Substitutions in a nanobody against a Chlorobiales BMC domain-containing protein

A binder at this site had to cover a helix and its neighbouring strand, where hydrophobic side chains lie among charged and polar ones. The chemical problem was to bury the greasy patches without depriving the polar groups of partners. The target was a BMC domain-containing protein from Chlorobiales, possibly a single domain of it, and the binder was a nanobody. All structures and binding outcomes described here were predicted computationally, and none was measured.

Target sequence: MSALGIVETKGFVGALEAANAMLKAGNVELVSKEAIGGGYVAVVVKGEQPAVKHAVEAGAIAAQRAGELISAHMLENPHEHLYRLLSKV

Starting nanobody: EVQLQASGGGFVQPGGSLRLSCAASGATSNLFVAGWFRQAPGKEREFVSAIGLSSPDVHYYADSVKGRFTISRDNSKNTVYLQMNSLRAEDTATYYCAWSRFGSGGGRTRYWGQGTQVTVSS

This is the structural model for those sequences.
Amino acid sequence: MSALGIVETKGFVGALEAANAMLKAGNVELVSKEAIGGGYVAVVVKGEQPAVKHAVEAGAIAAQRAGELISAHMLENPHEHLYRLLSKV
Amino acid sequence: EVQLQASGGGFVQPGGSLRLSCAASGATSNLFVAGWFRQAPGKEREFVSAIGLSSPDVHYYADSVKGRFTISRDNSKNTVYLQMNSLRAEDTATYYCAWSRFGSGGGRTRYWGQGTQVTVSS
């Protein structure tokens, strides 16, 4: 069962650094990048719960170094239709 | 609520060592990252180091401290440590620990300690 991991940043550079760190840190798949407005960006990955947690930790730290980390979230058992709310890339 | 207690600062000569610790208490179950920032007088607060709380191989250092500082954690005590070796005058600052938790609908996701002073001087 796939979990979702979300890291929200202010600034595109922070989002790129977070996404890169997440993909390198765990066996996760990039699902979405959500541009919220005002320079806020959320990066969404999916995978097994341990991998997603590892990825979110790495992504959050990378965001803190490169820019501004706003928030981090994990959804352990998202409903399958939740993916319809995400902007696919 | 999460309370942070930082300790271990002090006066040290150049080349010396200090070990900082930061313990978290309260509602700690969703904490996932802990780390250290520092602020010298007249400067912006800057990132020093951070570590993942479930994956300890996830850790980072600012370039200025890499090779001299080591971050570690003890999850059984909800504590993160910063071992600072080969200290230099430019390391003089107030050191703040920070812990992050997963968000839960717009509540506070980051907690800061009060800070501990590190002074490196001859």

Numbering runs sequentially along each chain and follows no antibody scheme. Each design was made from the best one so far, the incumbent, and compared with it.

The first design put asparagine in place of the binder's Ser55 and tyrosine in place of Val58, both in CDR2. Ser55 had rested against the target's His54 and hydrogen-bonded through its backbone to Glu57, while Val58 had touched His54, Glu57 and Ala58. The pair was predicted to be deleterious. No reliable binding arrangement emerged. Larger side chains may have crowded the helix, but neither substitution could be blamed individually.

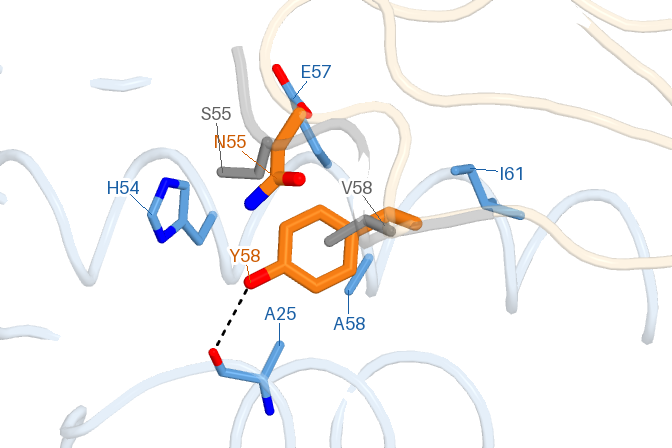
Asn55 and Tyr58 near the target's His54, Glu57 and Ala58, with old side chains gray, new ones orange and target residues blue. The close-ups each come from a single predicted structure, whose polar contacts are dashed; the text follows the consensus of the predictions, so the two can differ.

Next came glutamine in place of Gly52, a CDR2 residue that had only grazed the target's Glu57 and Ile61. The result was a large predicted loss, and the nanobody could not be placed with confidence. A glycine with little contact can still matter, perhaps here by leaving room for the helix or allowing the loop to bend.

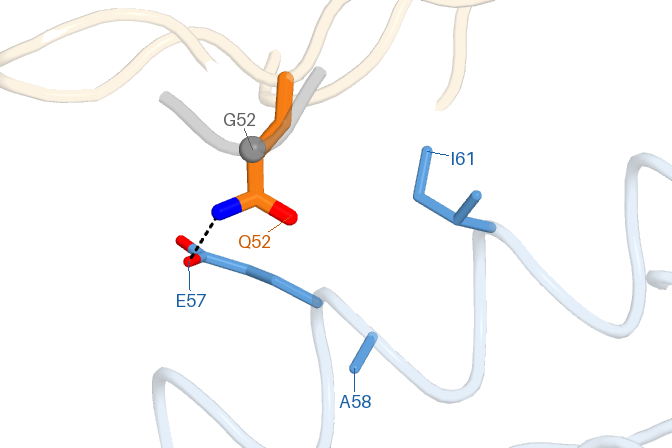
Glutamine in place of Gly52, with the target's Glu57, Ala58 and Ile61.

In CDR1, histidine was tried in place of Phe32, whose ring had lain against the target's Val56, Glu57, Ala60 and Ala72. This was predicted to be harmful, and it left the binding position uncertain. That patch between helix and strand is mostly nonpolar, so it probably suited a phenyl ring better than a smaller ring with nitrogens needing partners.

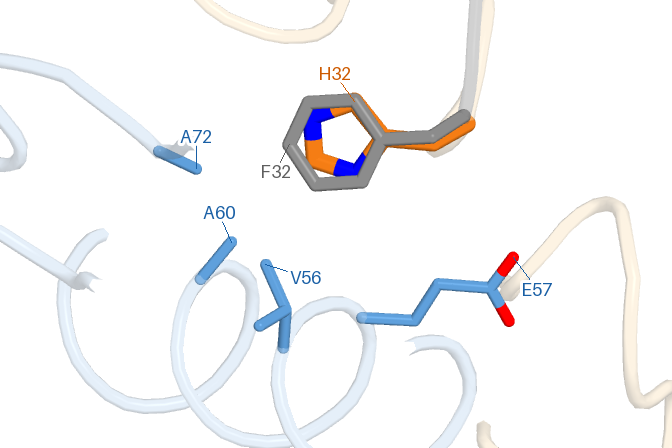
Histidine in place of Phe32, with the target's Val56, Glu57, Ala60 and Ala72.

Another design had lysine in place of Arg101, a CDR3 residue in faint contact with the target's Ala72. The exchange was predicted to be neutral, so the incumbent stayed. Lysine brushed Ala72 just as lightly and kept the positive charge, suggesting that little depended on arginine's particular head group.

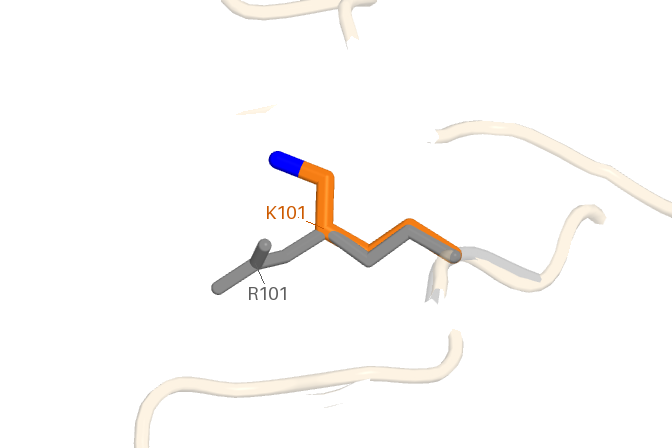
Lysine in place of Arg101, with no target residue near enough to be drawn.

Further along CDR3, serine went in place of Arg110, which had leaned against the target's Gln64. This was predicted to be harmless, though no improvement. Ser110 had no lasting contact with the target. Elsewhere, the binder's Ser100 gained a hydrogen bond to Gln64 and Ser54 lost its side-chain bond to Glu57. The arginine had apparently contributed little that could not be made up.

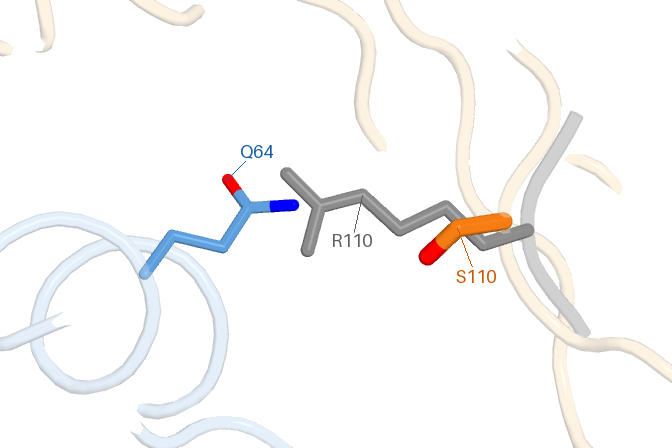
Serine in place of Arg110, with the target's Gln64.

Leucine in place of Ser54 was then combined with valine in place of Gly103. In CDR2, Ser54 had touched the target's Lys53 and bonded to Glu57 through both backbone and hydroxyl. In CDR3, Gly103 had made a backbone-to-backbone hydrogen bond with Ala72 and also bonded through its backbone to His73. Together they gave a predicted loss, with no dependable model of the complex. Either polar attachment could have been disturbed, and this design could not tell which.

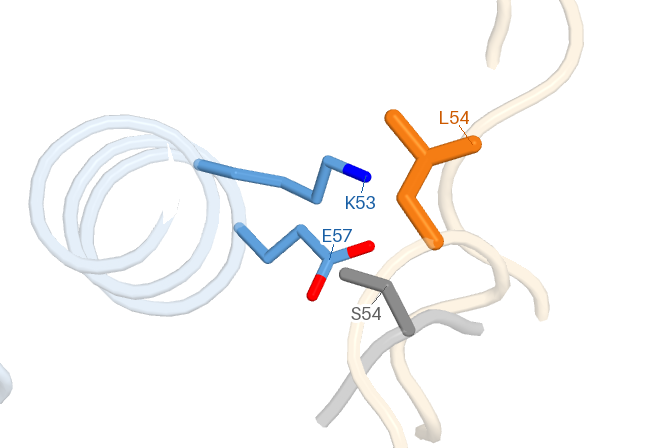
Leucine in place of Ser54, with the target's Lys53 and Glu57.

Histidine in place of the binder's Asp57 altered a CDR2 residue that had just skimmed the target's His54. There was no predicted gain or loss, and the starting nanobody remained the incumbent. His57 made no persistent contact, consistent with a peripheral position where the negative charge was dispensable.

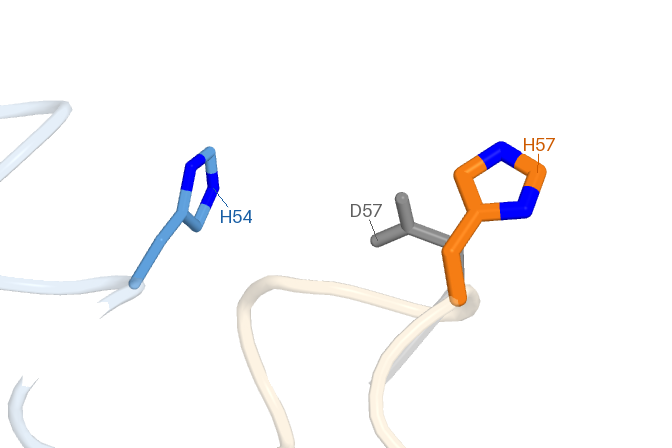
Histidine in place of the binder's Asp57, with the target's His54.

Tyrosine in place of Phe102 added a hydroxyl to a CDR3 ring that had contacted the target's Lys53, Val56, His73 and Met74. The outcome was a large predicted gain, and this design became the incumbent. Tyr102 lay along Ala72, His73 and Met74, no longer engaging Lys53 or Val56, and the binder's Ser100 gained a hydrogen bond to Gln64. The ring may have seated the loop better against the strand. No bond from the new hydroxyl appeared, however, so the contacts did not fully explain the size of the gain.

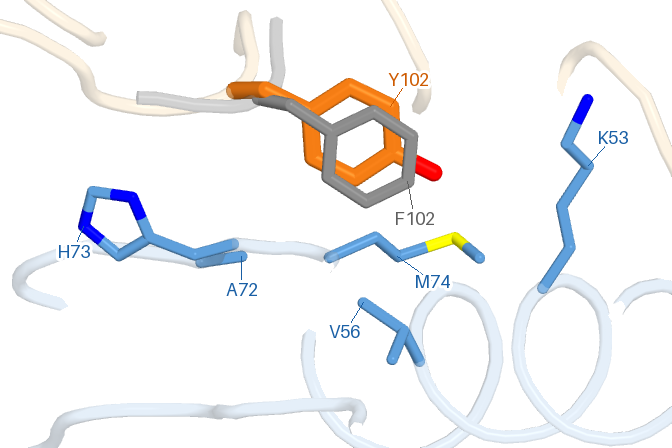
Tyrosine in place of Phe102, with the target's Lys53, Val56, Ala72, His73 and Met74.

With Tyr102 carried forward, leucine in place of Ser54 was tested alone. The serine had still been touching the target's Lys53 and hydrogen-bonding to Glu57. This was predicted to be strongly deleterious, and the complex could not be modelled convincingly. Leucine could thus do damage without Val103, possibly because its branched aliphatic side chain fitted poorly beside those charged residues.

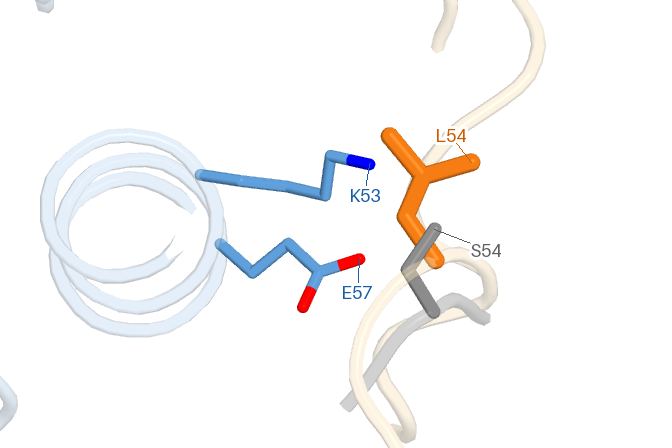
Leucine in place of Ser54 on the Tyr102 background, with the target's Lys53 and Glu57.

Aspartate was then put in place of Ala50, a CDR2 residue whose methyl group had met the target's Ile61. A predicted loss followed. Asp50 still touched Ile61, but the binder's Ser55 lost its hold on His54 and Glu57. New contacts from Pro56 to His54 and a hydrogen bond from Arg110 to Gln64 did not compensate. Pressing a carboxylate against a hydrocarbon side chain was probably costly and may have shifted the loop.

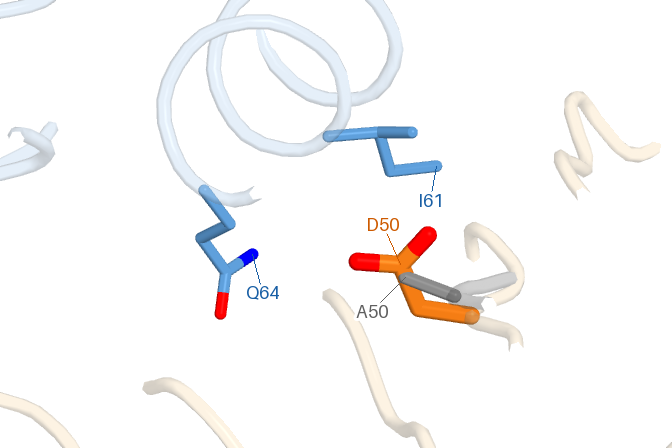
Aspartate in place of Ala50, with the target's Ile61 and Gln64.

One design paired leucine in place of Phe32 with glycine in place of Ser55. In the incumbent, Phe32 had covered the target's Glu57, Ala60 and Ala72, and Ser55 had touched His54 and bonded to Glu57 through backbone and hydroxyl. The combination was predicted to be very harmful, yielding no trustworthy placement. Losing the flat ring, losing the hydroxyl and loosening CDR2 were all plausible causes, and they could not be separated.

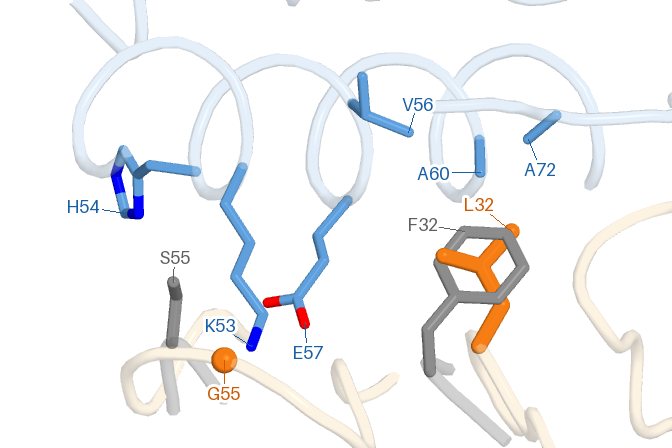
Leu32 and Gly55, with the target's His54, Glu57, Ala60 and Ala72.

Tyrosine in place of Ser54 revisited the residue that had touched the target's Lys53 and bonded to Glu57. It was predicted to be neutral and was not kept. Tyr54 lay against Pro50 and Lys53 and retained the backbone bond to Glu57, while the binder's Leu53 gained a backbone bond to that same glutamate. Neither small size nor serine's side-chain bond was therefore essential. A flat ring may have found compensating contact that leucine could not.

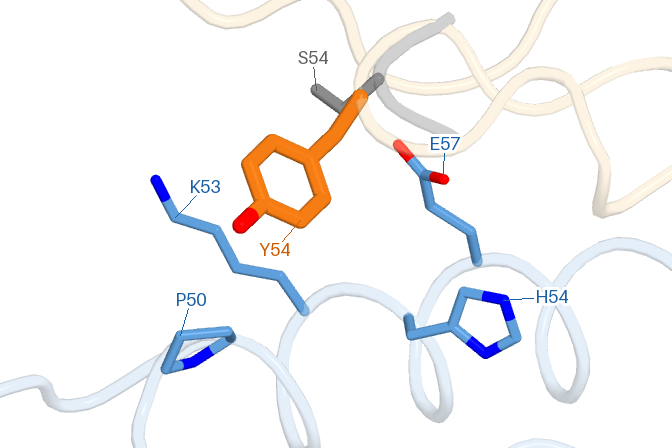
Tyrosine in place of Ser54, with the target's Pro50, Lys53, His54 and Glu57.

Back in CDR3, tyrosine went in place of Arg110, which by then had made only glancing contact with the target's Gln64. This was predicted to be beneficial, and it joined Tyr102 in a new incumbent. Tyr110 both rested against Gln64 and hydrogen-bonded to it. Arginine and serine had been interchangeable earlier, so the advantage plausibly came from offering the amide a rigid surface and a polar partner together.

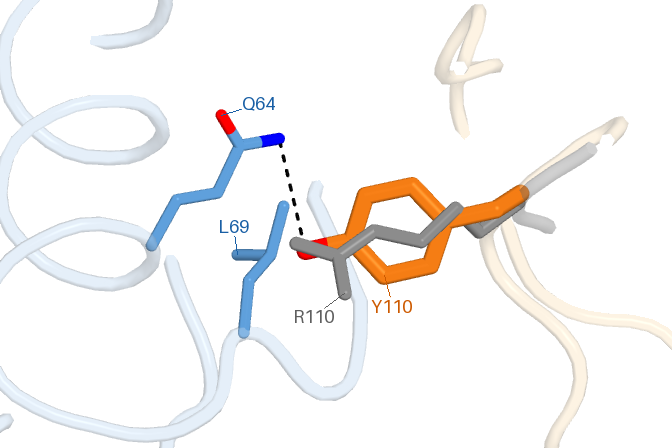
Tyrosine in place of Arg110, with the target's Gln64 and Leu69.

Serine in place of Thr109 trimmed a methyl group from a CDR3 residue that had touched the target's Leu69 and hydrogen-bonded to the backbone of Ile70. The trimming was predicted to be harmless, with no benefit to carry forward. Ser109 kept the bond and gave up the Leu69 contact, which had apparently been worth little.

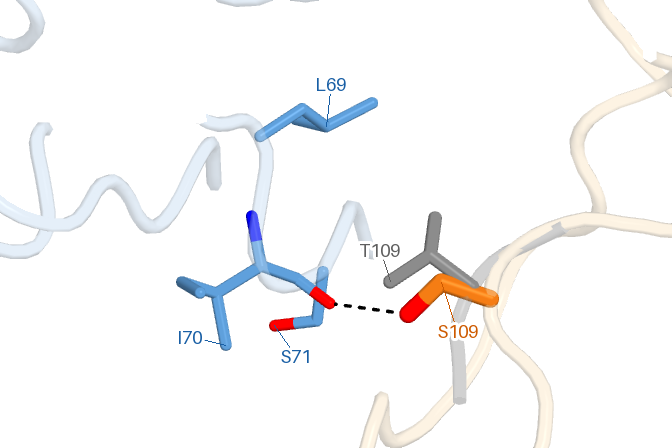
Serine in place of Thr109, with the target's Leu69, Ile70 and Ser71.

The following design had tyrosine in place of Ala50 and methionine in place of Thr109. Ala50 had sat against the target's Ile61, and Thr109 against Leu69 and the Ile70 backbone. The pair was predicted to be deleterious. Tyr50 reached Ala58 as well as Ile61, while Met109 merely brushed Leu69, Ile70 and Ser71. The binder's framework residue Phe47 lost contact with Gln64 and Arg65, and Ser55 with His54. The bulky ring may have propped the surfaces apart, although methionine's share was unknown.

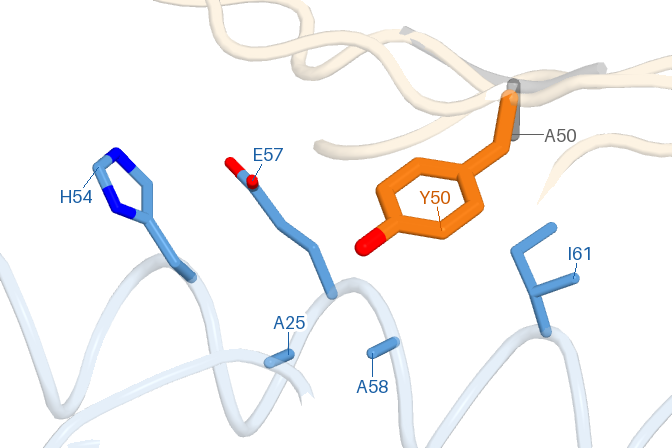
Tyrosine in place of Ala50, with the old binder laid onto the new pose and the target's His54, Glu57, Ala58 and Ile61 drawn.

Two CDR3 substitutions came next, threonine in place of Ser100 and arginine in place of Gly105. Ser100 had hydrogen-bonded to the target's Gln64, whereas Gly105 had lacked any consistent contact. The combination was predicted to be helpful, and both passed into the new incumbent. Thr100 preserved the bond, and Arg105 formed no stable contact either, so the contacts did not explain the gain. Either residue might have stiffened the loop, but neither was tested alone.

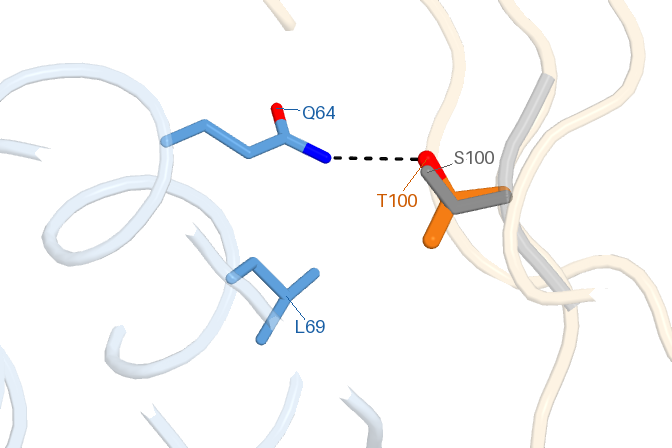
Threonine in place of Ser100, with the target's Gln64 and Leu69.

Methionine in place of Leu53 changed a CDR2 residue that had bonded to the target's Glu57 through its backbone. This was predicted to be neutral and was not adopted. Met53 kept that bond, as expected for an interaction that did not use the side chain. The binder's Thr109 regained contact with Leu69, while Ser55 lost its side-chain bond to Glu57 and Asp57 lost its contacts with His54.

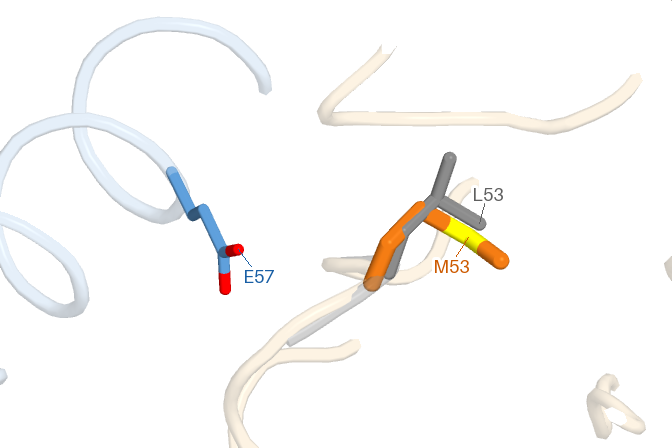
Methionine in place of Leu53, with the target's Glu57.

Isoleucine in place of Thr109 removed the hydroxyl that had bonded to the backbone of the target's Ile70. Predicted binding was essentially unchanged, and the incumbent stayed. Ile109 lay against Leu69 and Ser71 instead. Given the serine result, this position seemed equally content with a hydrogen bond or with nonpolar contact.

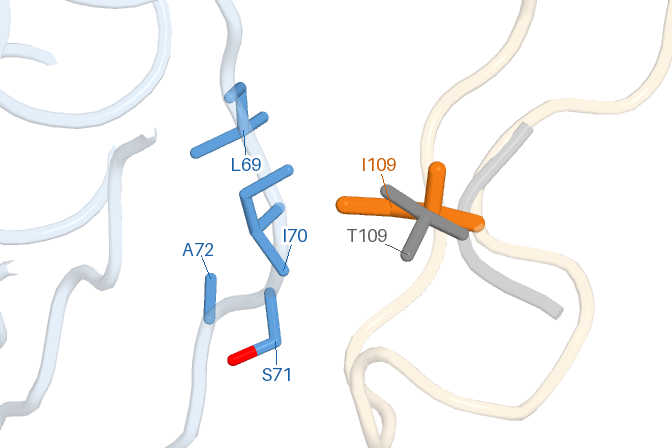
Isoleucine in place of Thr109, with the target's Leu69, Ile70, Ser71 and Ala72.

Glycine in place of Tyr102 removed the ring that had lain along the target's Ala72, His73 and Met74. This brought a large predicted loss. Gly102 scarcely reached Ala72, and bonds elsewhere disappeared, from the binder's Leu53 to Glu57 and from Tyr110 to Gln64. The ring had probably both covered the strand and helped hold the whole nanobody in position.

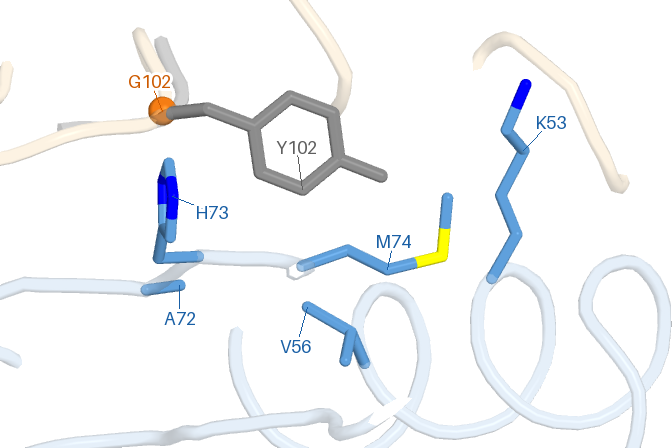
Glycine in place of Tyr102, with the target's Lys53, Val56, Ala72, His73 and Met74.

The best design overall carried Thr100, Tyr102, Arg105 and Tyr110, all in CDR3. Its interface was modelled with confidence, and it showed a large predicted gain over the start.

Final nanobody: EVQLQASGGGFVQPGGSLRLSCAASGATSNLFVAGWFRQAPGKEREFVSAIGLSSPDVHYYADSVKGRFTISRDNSKNTVYLQMNSLRAEDTATYYCAWTRYGSRGGRTYYWGQGTQVTVSS

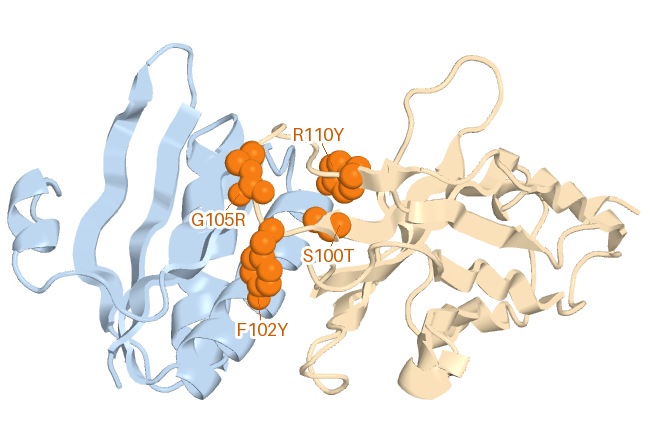
The whole final complex, with the target pale blue, the binder pale orange and the side chains that differ from the start as orange spheres.

Taken together, the predictions favored aromatic cover for the target's strand and the adjoining helix. Binder position 102 wanted a ring along Ala72, His73 and Met74, with tyrosine well ahead of phenylalanine, next to the backbone bond from Gly103 to Ala72. Position 32 did better with phenylalanine than histidine over Val56, Glu57, Ala60 and Ala72. The target's Gln64 was best served by tyrosine at 110, with a small hydroxyl-bearing residue at 100. Threonine there was favored only as a pair with Arg105.

Along the helix, the predictions favored keeping the CDR2 hydrogen bonds from positions 53 to 55 to the target's Glu57, with serine or tyrosine at 54. They also favored keeping Gly52 and Ala50 beside Ile61, which was further covered by the binder's Val33, Phe47 and Tyr60, all left untested. Binder positions 53, 57, 101 and 109 tolerated the single substitutions tried. The changes predicted to be worth avoiding were a carboxylate and possibly bulk at 50, glutamine at 52, leucine at 54, a polar ring at 32 and, at 102, loss of the ring.